Designing a minibinder against an Aspergillus Ecp2 domain protein

The target is an Ecp2 effector protein domain-containing protein from Aspergillus.

Target sequence: MMSPSTIAYLFSTALAVLTPLAAAKGCYSGGESYSSVATGHEILEEAVNACDILEGIYVSGASRPHCSNFQSGNRVNWEVTNESGSKAILSSIDCVAALRTEIEACPRGSLQTYGPFLIKYDPNAGAC

Starting binder sequence: MSEAARRLFAEAERLERSGTPEDLRRAARIRVFLAFGIEFTDEQVDEYAELKREGRGALRYAYEVYRAAQ

In silico complex, binder last:
């Protein structure tokens, strides 16, 4: 009977290549620009609505996604993750401050850290 | 993120950790500016702070001030 250990050794060797496991933080280089989804003003207005939903208490490691449809037929995916080792509270104004900063800096979306929170802003083709 | 925005996020966090009423108002001005690009008057900051203490309507108040300025 062939030992499973031989296969495990091959997997271990392949997995020993240490590449960063974290998603690239900063602006996304590809994907939809927000301008194919809506005007910047419309995106900000929807960020306000999203932040009313995303605010609140996040236990360590907790994540909350939200998806917004626009009249273009395209969407924005939002997500907040508490990356810290402790409970954190996201206020809605802090949420909007972070998202507006990303919207202005990153036309194709972004994944960025604000205090304990990893915040995704991701314009995409198609509806939620 | 611009260096200016990064400094404003850090300053707001510092003021919030300080926690004095004056520092909390200054932090609120920064947070609203980062969110909406507007500068609150003293009256607007006070109304916002009261709504925040009440736990309701602070974001919506700030958004409506922004809308009125458009």

All structures and binding effects described here are computed, and none has been measured.

What happens when the binder takes the mutation L59N, in its fourth helix? Predicted binding is about the same, so the starting design is kept. L59 lies against target V48, S92, I93 and V96. The polar asparagine keeps the contact with I93 and hydrogen-bonds to S92, while the binder shifts and its R60 gains a salt bridge to target E45. These new interactions may make up for the lost hydrophobic contact.

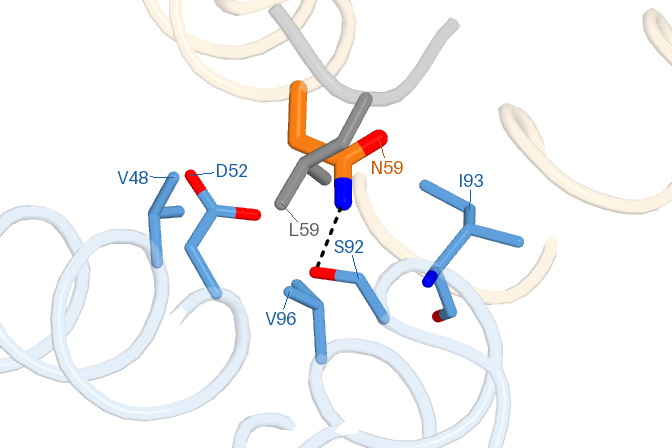
L59N beside target V48, D52, S92, I93 and V96, with the old side chain in gray, the new one in orange and target residues in blue. Here and below, any dashes link polar atoms that lie close in one sampled model; the text follows the consensus of the predictions, so the two can differ.

How does A35D, in the binder's second helix, fare? Predicted affinity falls sharply, and the mutation is dropped. A35 nestles against target I93, V96 and A97, whereas the aspartate design cannot be placed reliably on the target. A larger, charged side chain probably fits badly on this nonpolar patch, where it would have to shed its surrounding water.

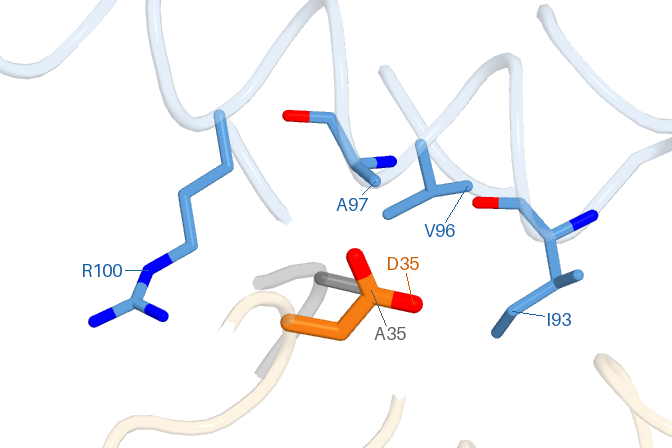
A35D overlaid on the earlier design's pose, with target I93, V96, A97 and R100.

What about M1P at the binder's N-terminus, together with R7E in its first helix? This design outperforms the start by a wide margin in silico and becomes the best design so far. M1 rests on target T101 and Y114, and the compact, rigid proline rests on T101 and Q112. Position 7 has no lasting contact with the target as either arginine or glutamate. The contacts do not explain so large a gain, and neither mutation can take the credit alone. Both are carried forward.

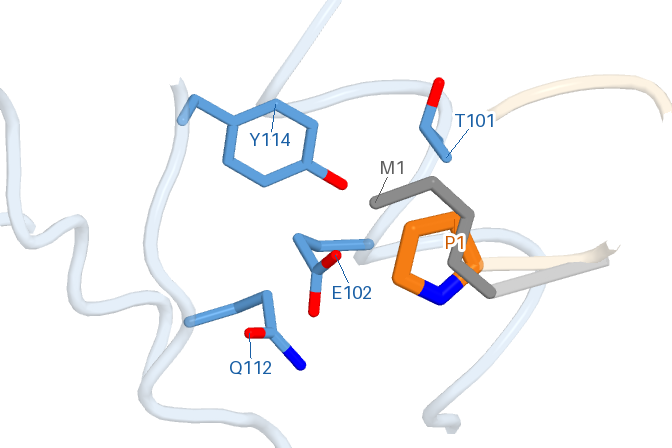
M1P with target T101, E102, Q112 and Y114.

What does L59A do to this new design? The modelled interaction gets much weaker, so leucine stays. Alanine still reaches target S92 and I93 but falls short of V48 and V96, and binder P1 and F9 lose touch with target T101. Asparagine also gives up the valines, though in the starting design and with a hydrogen bond in return. Alanine seems to remove hydrophobic contact without any such compensation.

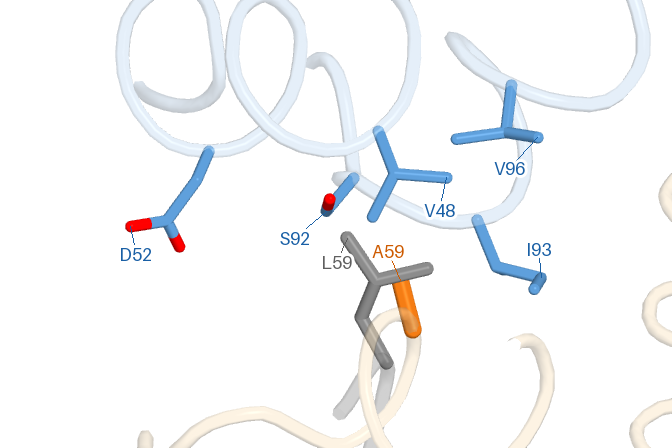
L59A with target V48, D52, S92, I93 and V96.

How do R60A and Y63F, both in the binder's fourth helix, affect the prediction? It hardly moves, and neither is adopted. Alanine gives up the hydrogen bond from R60 to target N49 and the salt bridge to target D52, while phenylalanine lies against target E45 and V48 just as tyrosine does. The arginine's polar contacts may be worth little, as is common where water competes for them, although the two mutations could also offset each other.

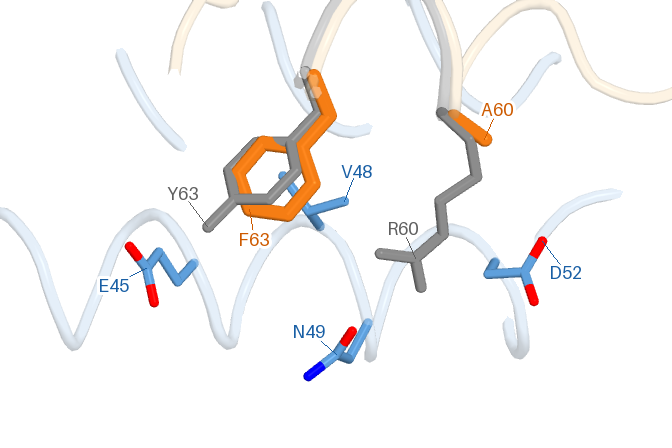
R60A and Y63F with target E45, V48, N49 and D52.

And if the same helix carries L59M and R60Q? Predicted affinity holds level, leaving the best design so far in place. Methionine, flexible and hydrophobic, covers target V48, S92, I93 and V96 as leucine does. Glutamine only grazes target D52 and lacks the arginine's hydrogen bond and salt bridge, which again suggests that those are dispensable.

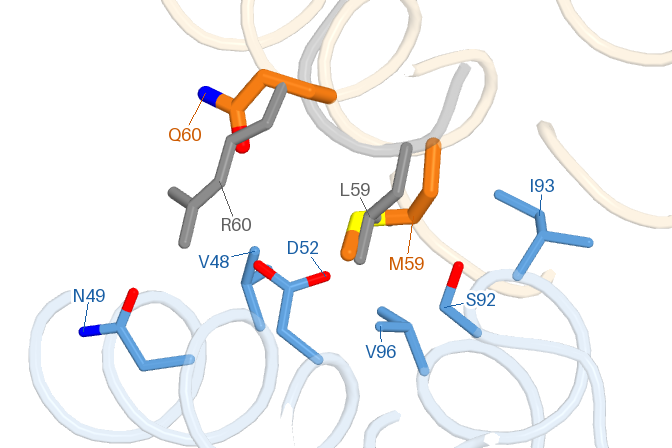
L59M and R60Q with target V48, N49, D52, S92, I93 and V96.

What follows from L34P, in the binder's second helix? The design is strongly disfavored by the calculation and is set aside. L34 leans on target A97, and its backbone hydrogen-bonds to target R100. Proline keeps that bond but loses A97. Binder F9 also parts from target A97 and T101, and binder P1 from T101. Proline has no backbone NH to donate within a helix, so it may distort this segment and unsettle the residues nearby.

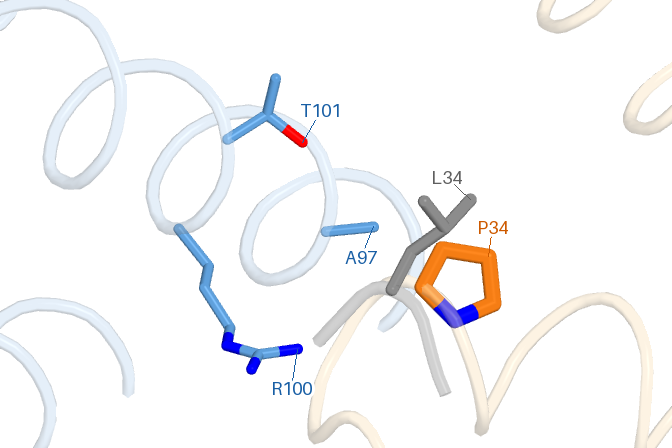
L34P with target A97, R100 and T101.

How does L34M do when paired with R67Q in the fourth helix? Predicted binding is weaker, and the pair is discarded. Methionine still meets target A97, but the backbone hydrogen bond to target R100 is gone. Binder R67 brushes target H41 and E45, and glutamine brushes only H41. Binder Y66 also loses its hydrogen bond to H41, and P1 and F9 come away from target T101. Either mutation could be behind these losses.

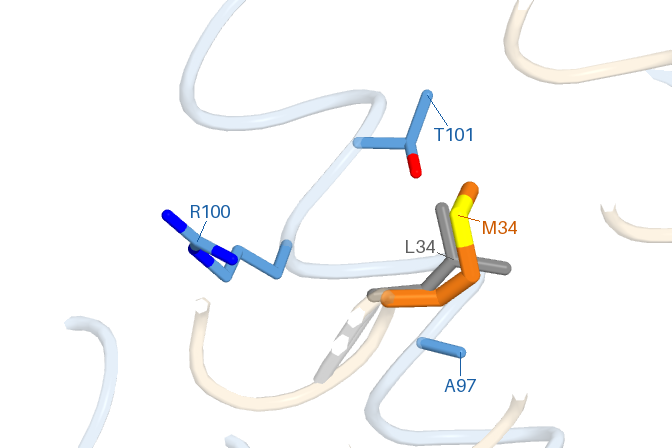
L34M, from the design with R67Q, beside target A97, R100 and T101.

What if L34M comes with Y48I, in the binder's third helix? The calculation has no clear preference, so the best design so far stands. Here methionine keeps both the contact with target A97 and the backbone bond to target R100, and binder position 48 only skims target I93 with either side chain. Methionine can evidently be tolerated at 34, so the previous decline may stem from R67Q or from that particular combination.

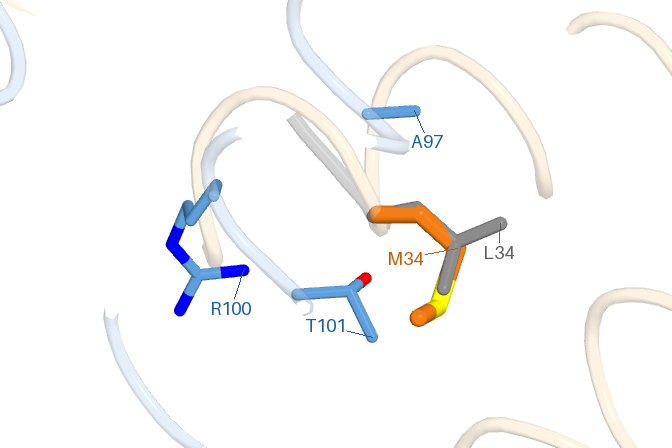
L34M, from the design with Y48I, beside target A97, R100 and T101.

Where do P1H at the N-terminus and A35W in the second helix lead? The design underperforms badly in silico and is not kept. Binder P1 sits against target T101 and Q112, and A35 against target I93, V96 and A97, but with both replaced no dependable binding arrangement emerges. Tryptophan is probably too bulky for the space alanine occupies, though the histidine may contribute too.

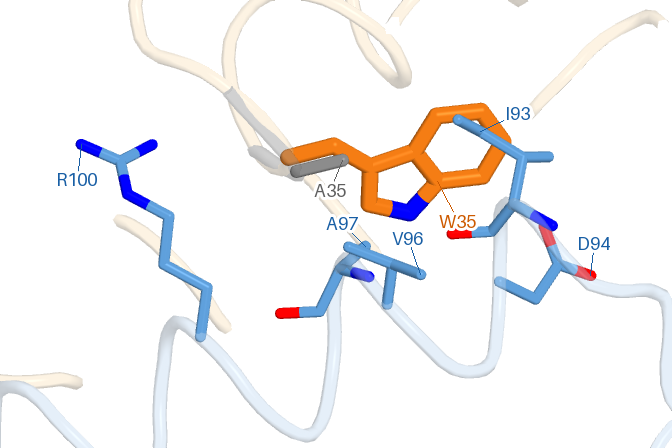
A35W overlaid on the earlier design's pose, with target I93, D94, V96, A97 and R100.

What comes of combining A35L with L59F? Predicted affinity drops steeply, and both mutations are left behind. Binder A35 and L59 approach target I93 and V96 from different helices, and with both enlarged the binder's position becomes uncertain. The new side chains are hydrophobic like the patch, so crowding is the likelier problem, but their separate effects cannot be told apart.

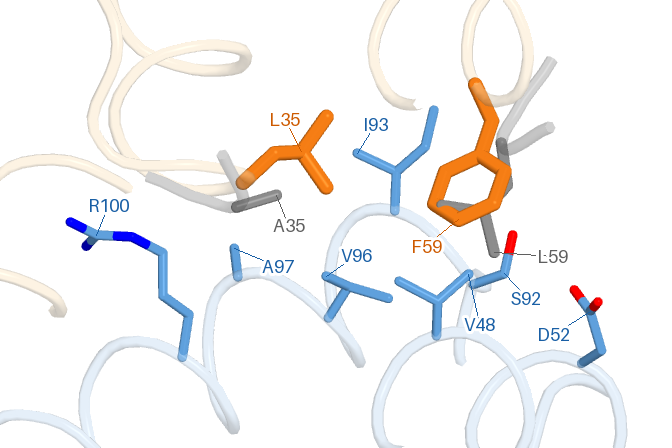
A35L and L59F with target V48, D52, S92, I93, V96, A97 and R100.

How does the binder respond to E13F in its first helix and F36Y in its second? Predicted binding is far weaker, so neither goes forward. E13 has only a glancing contact with target G115, while F36 presses on target V48 and V96. The new design yields no trustworthy complex to inspect. A tyrosine hydroxyl may be costly to bury beside the valines, but an effect of E13F cannot be excluded.

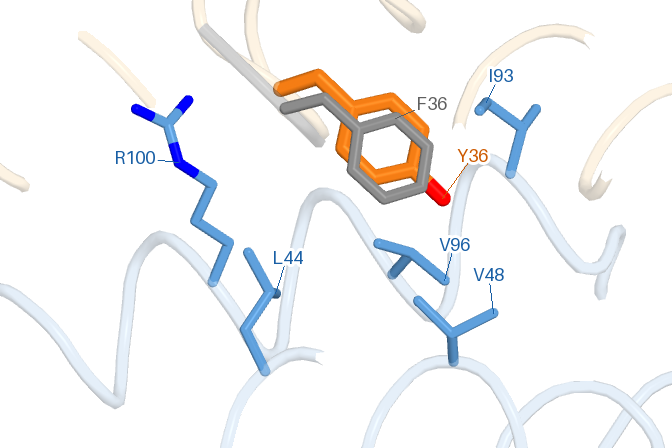
F36Y with target L44, V48, I93, V96 and R100.

What is the effect of E16D, in the binder's first helix? Predicted affinity rises, and this becomes the best design so far, with E16D joining M1P and R7E. E16 holds its negative charge close to target D94, which is also negative. Aspartate has the same charge on a shorter side chain and makes no persistent target contact. Easing that repulsion plausibly explains the gain, which comes even though binder F9 loses contact with target T101 and binder V32 with target I93.

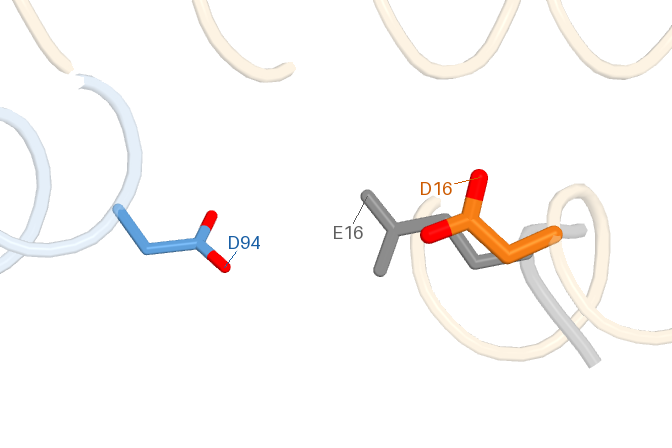
E16D with target D94.

With that in place, how does Y63H in the fourth helix perform? The modelled interaction is about as strong as before, and tyrosine is retained. In the best design so far, Y63 lies against target E45 and V48 and also hydrogen-bonds to E45. Histidine, another ring with a polar group, does the same, which probably explains the tie. A new salt bridge from binder R67 to E45 brings no evident benefit.

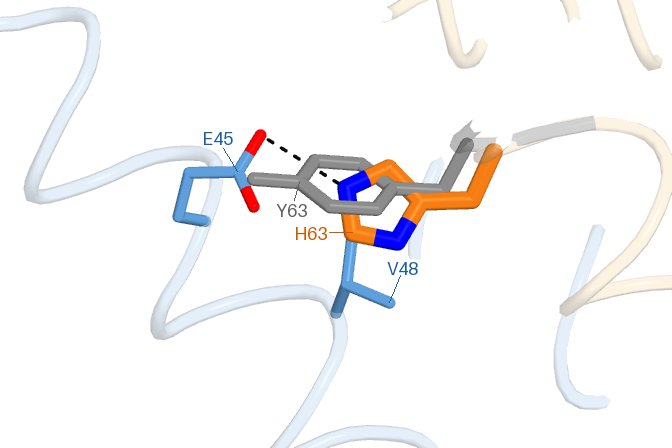
Y63H with target E45 and V48.

What about A5D in the first helix, along with G37N in the loop after the second? Predicted binding is essentially unchanged, and the pair is not taken up. Before and after, binder position 5 just reaches target T101 and position 37 just reaches target R100. The backbone of binder A35 gains a hydrogen bond to R100, but the mutated positions seem too peripheral to matter much.

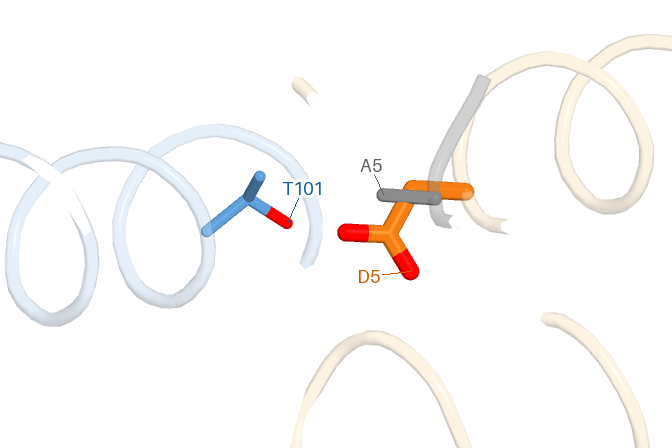
A5D with target T101.

What does the calculation make of Q70S, at the binder's C-terminus? It rates the two designs about equally, so glutamine stays. Q70 rests against target H41, and the shorter serine has no stable contact. Meanwhile binder Y66 settles against H41 and R67 forms a salt bridge with target E45. Either the terminal contact is minor or these gains balance its loss.

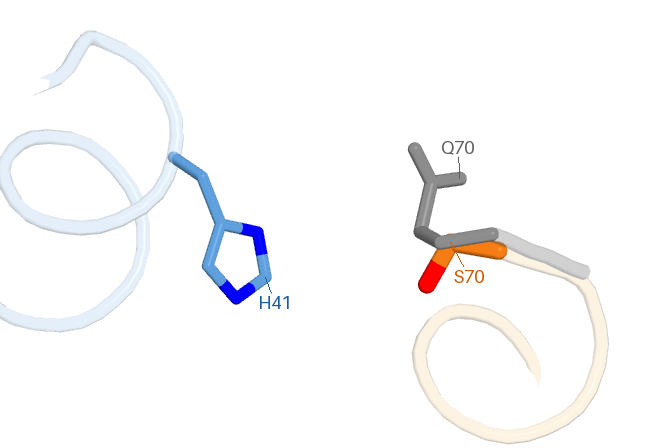
Q70S with target H41.

How does F9E, in the first helix, turn out? The modelled interaction gets weaker, and phenylalanine is kept. Its ring lies against target A97 and Y114, whereas glutamate makes only faint contact with Y114. Other contacts rearrange, with binder P1 leaving target Q112 and a backbone bond to target R100 passing from binder F33 to A35. A charged side chain appears to be a poor substitute for the ring on this largely nonpolar surface.

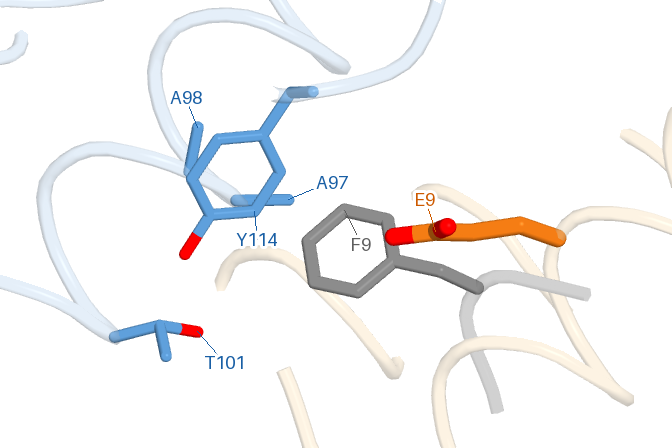
F9E with target A97, A98, T101 and Y114.

What happens with Y63D in the fourth helix? The design underperforms the best design so far in silico and is dropped. Aspartate still touches target V48 but loses both the close contact and the hydrogen bond with target E45. Since phenylalanine and histidine are tolerated here, the likely causes are the missing ring and a negative charge placed near E45.

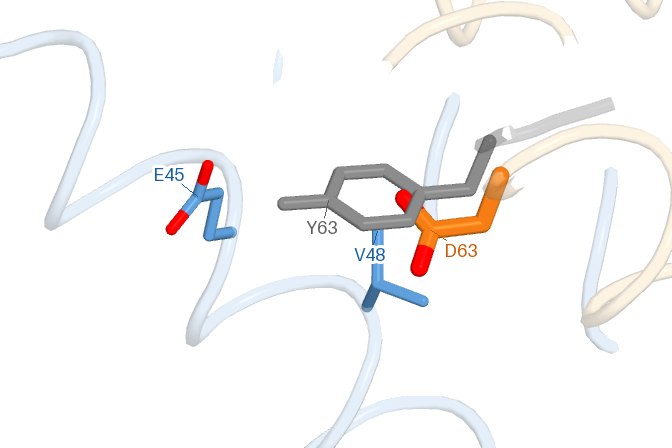
Y63D with target E45 and V48.

How does A35L in the second helix fare alongside R60Y in the fourth? The calculation heavily disfavors the pair, and it is not adopted. The binder has no reliable placement, so nothing can be said of what replaces the contacts of A35 with target I93, V96 and A97, or of R60 with target N49 and D52. Other designs tolerate replacing R60, while every design that enlarges A35 does far worse. That points to the leucine, although it is never tested alone.

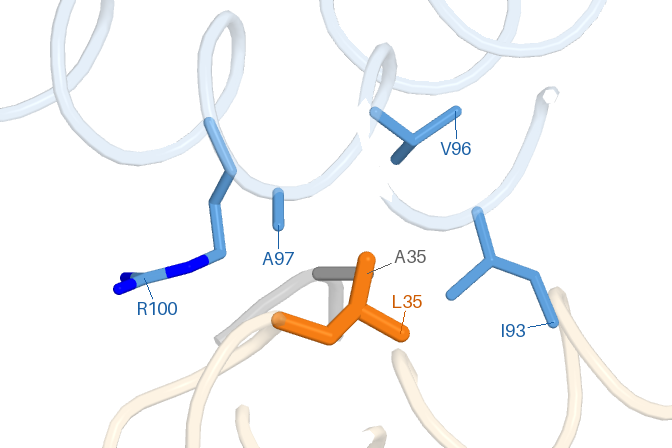
A35L with target I93, V96, A97 and R100.

The best design overall carries M1P, R7E and E16D. Its predicted binding is far stronger than that of the start, and its interface is modelled with confidence.

Final binder sequence: PSEAARELFAEAERLDRSGTPEDLRRAARIRVFLAFGIEFTDEQVDEYAELKREGRGALRYAYEVYRAAQ

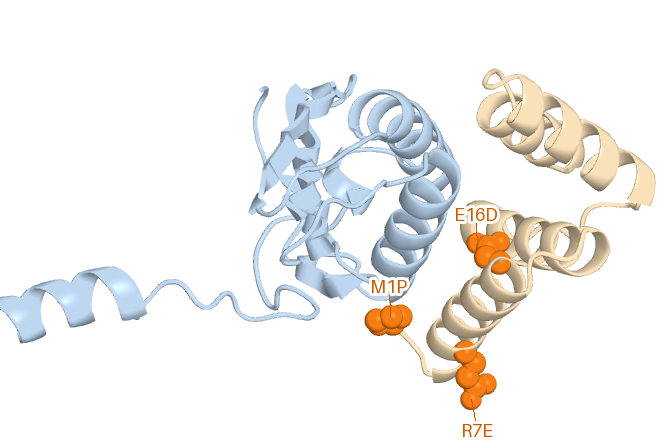
The whole final complex, with the target in pale blue, the binder in pale orange and the side chains changed by M1P, R7E and E16D as orange spheres.

Against this target, the predictions favor a closely fitting hydrophobic surface over the helical patch formed by target V48, I93, V96 and A97. At its center they favor a small alanine at binder position 35, flanked by L34 and F36, with leucine at 59. Methionine can be tolerated at 34 or 59, as can a hydrogen-bonding asparagine at 59 in the starting design. Rings are preferred at binder position 9, where phenylalanine meets target A97 and Y114, and at 63, where tyrosine, phenylalanine or histidine meets target E45 and V48.

Around this core, the best design has backbone hydrogen bonds from binder F33 and L34 to target R100, a salt bridge from binder R31 to target D94, and a hydrogen bond from binder Y66 to target H41, though no design isolates their worth. The contacts of binder R60 and Q70 appear optional. The predictions also favor P1 and E7 as a pair, and the shorter aspartate at 16, which seems to keep negative charge away from target D94. They disfavor designs with a larger or charged residue at 35, proline at 34, alanine at 59, an acidic side chain at 9 or 63, or the pairings of E13F with F36Y and L34M with R67Q.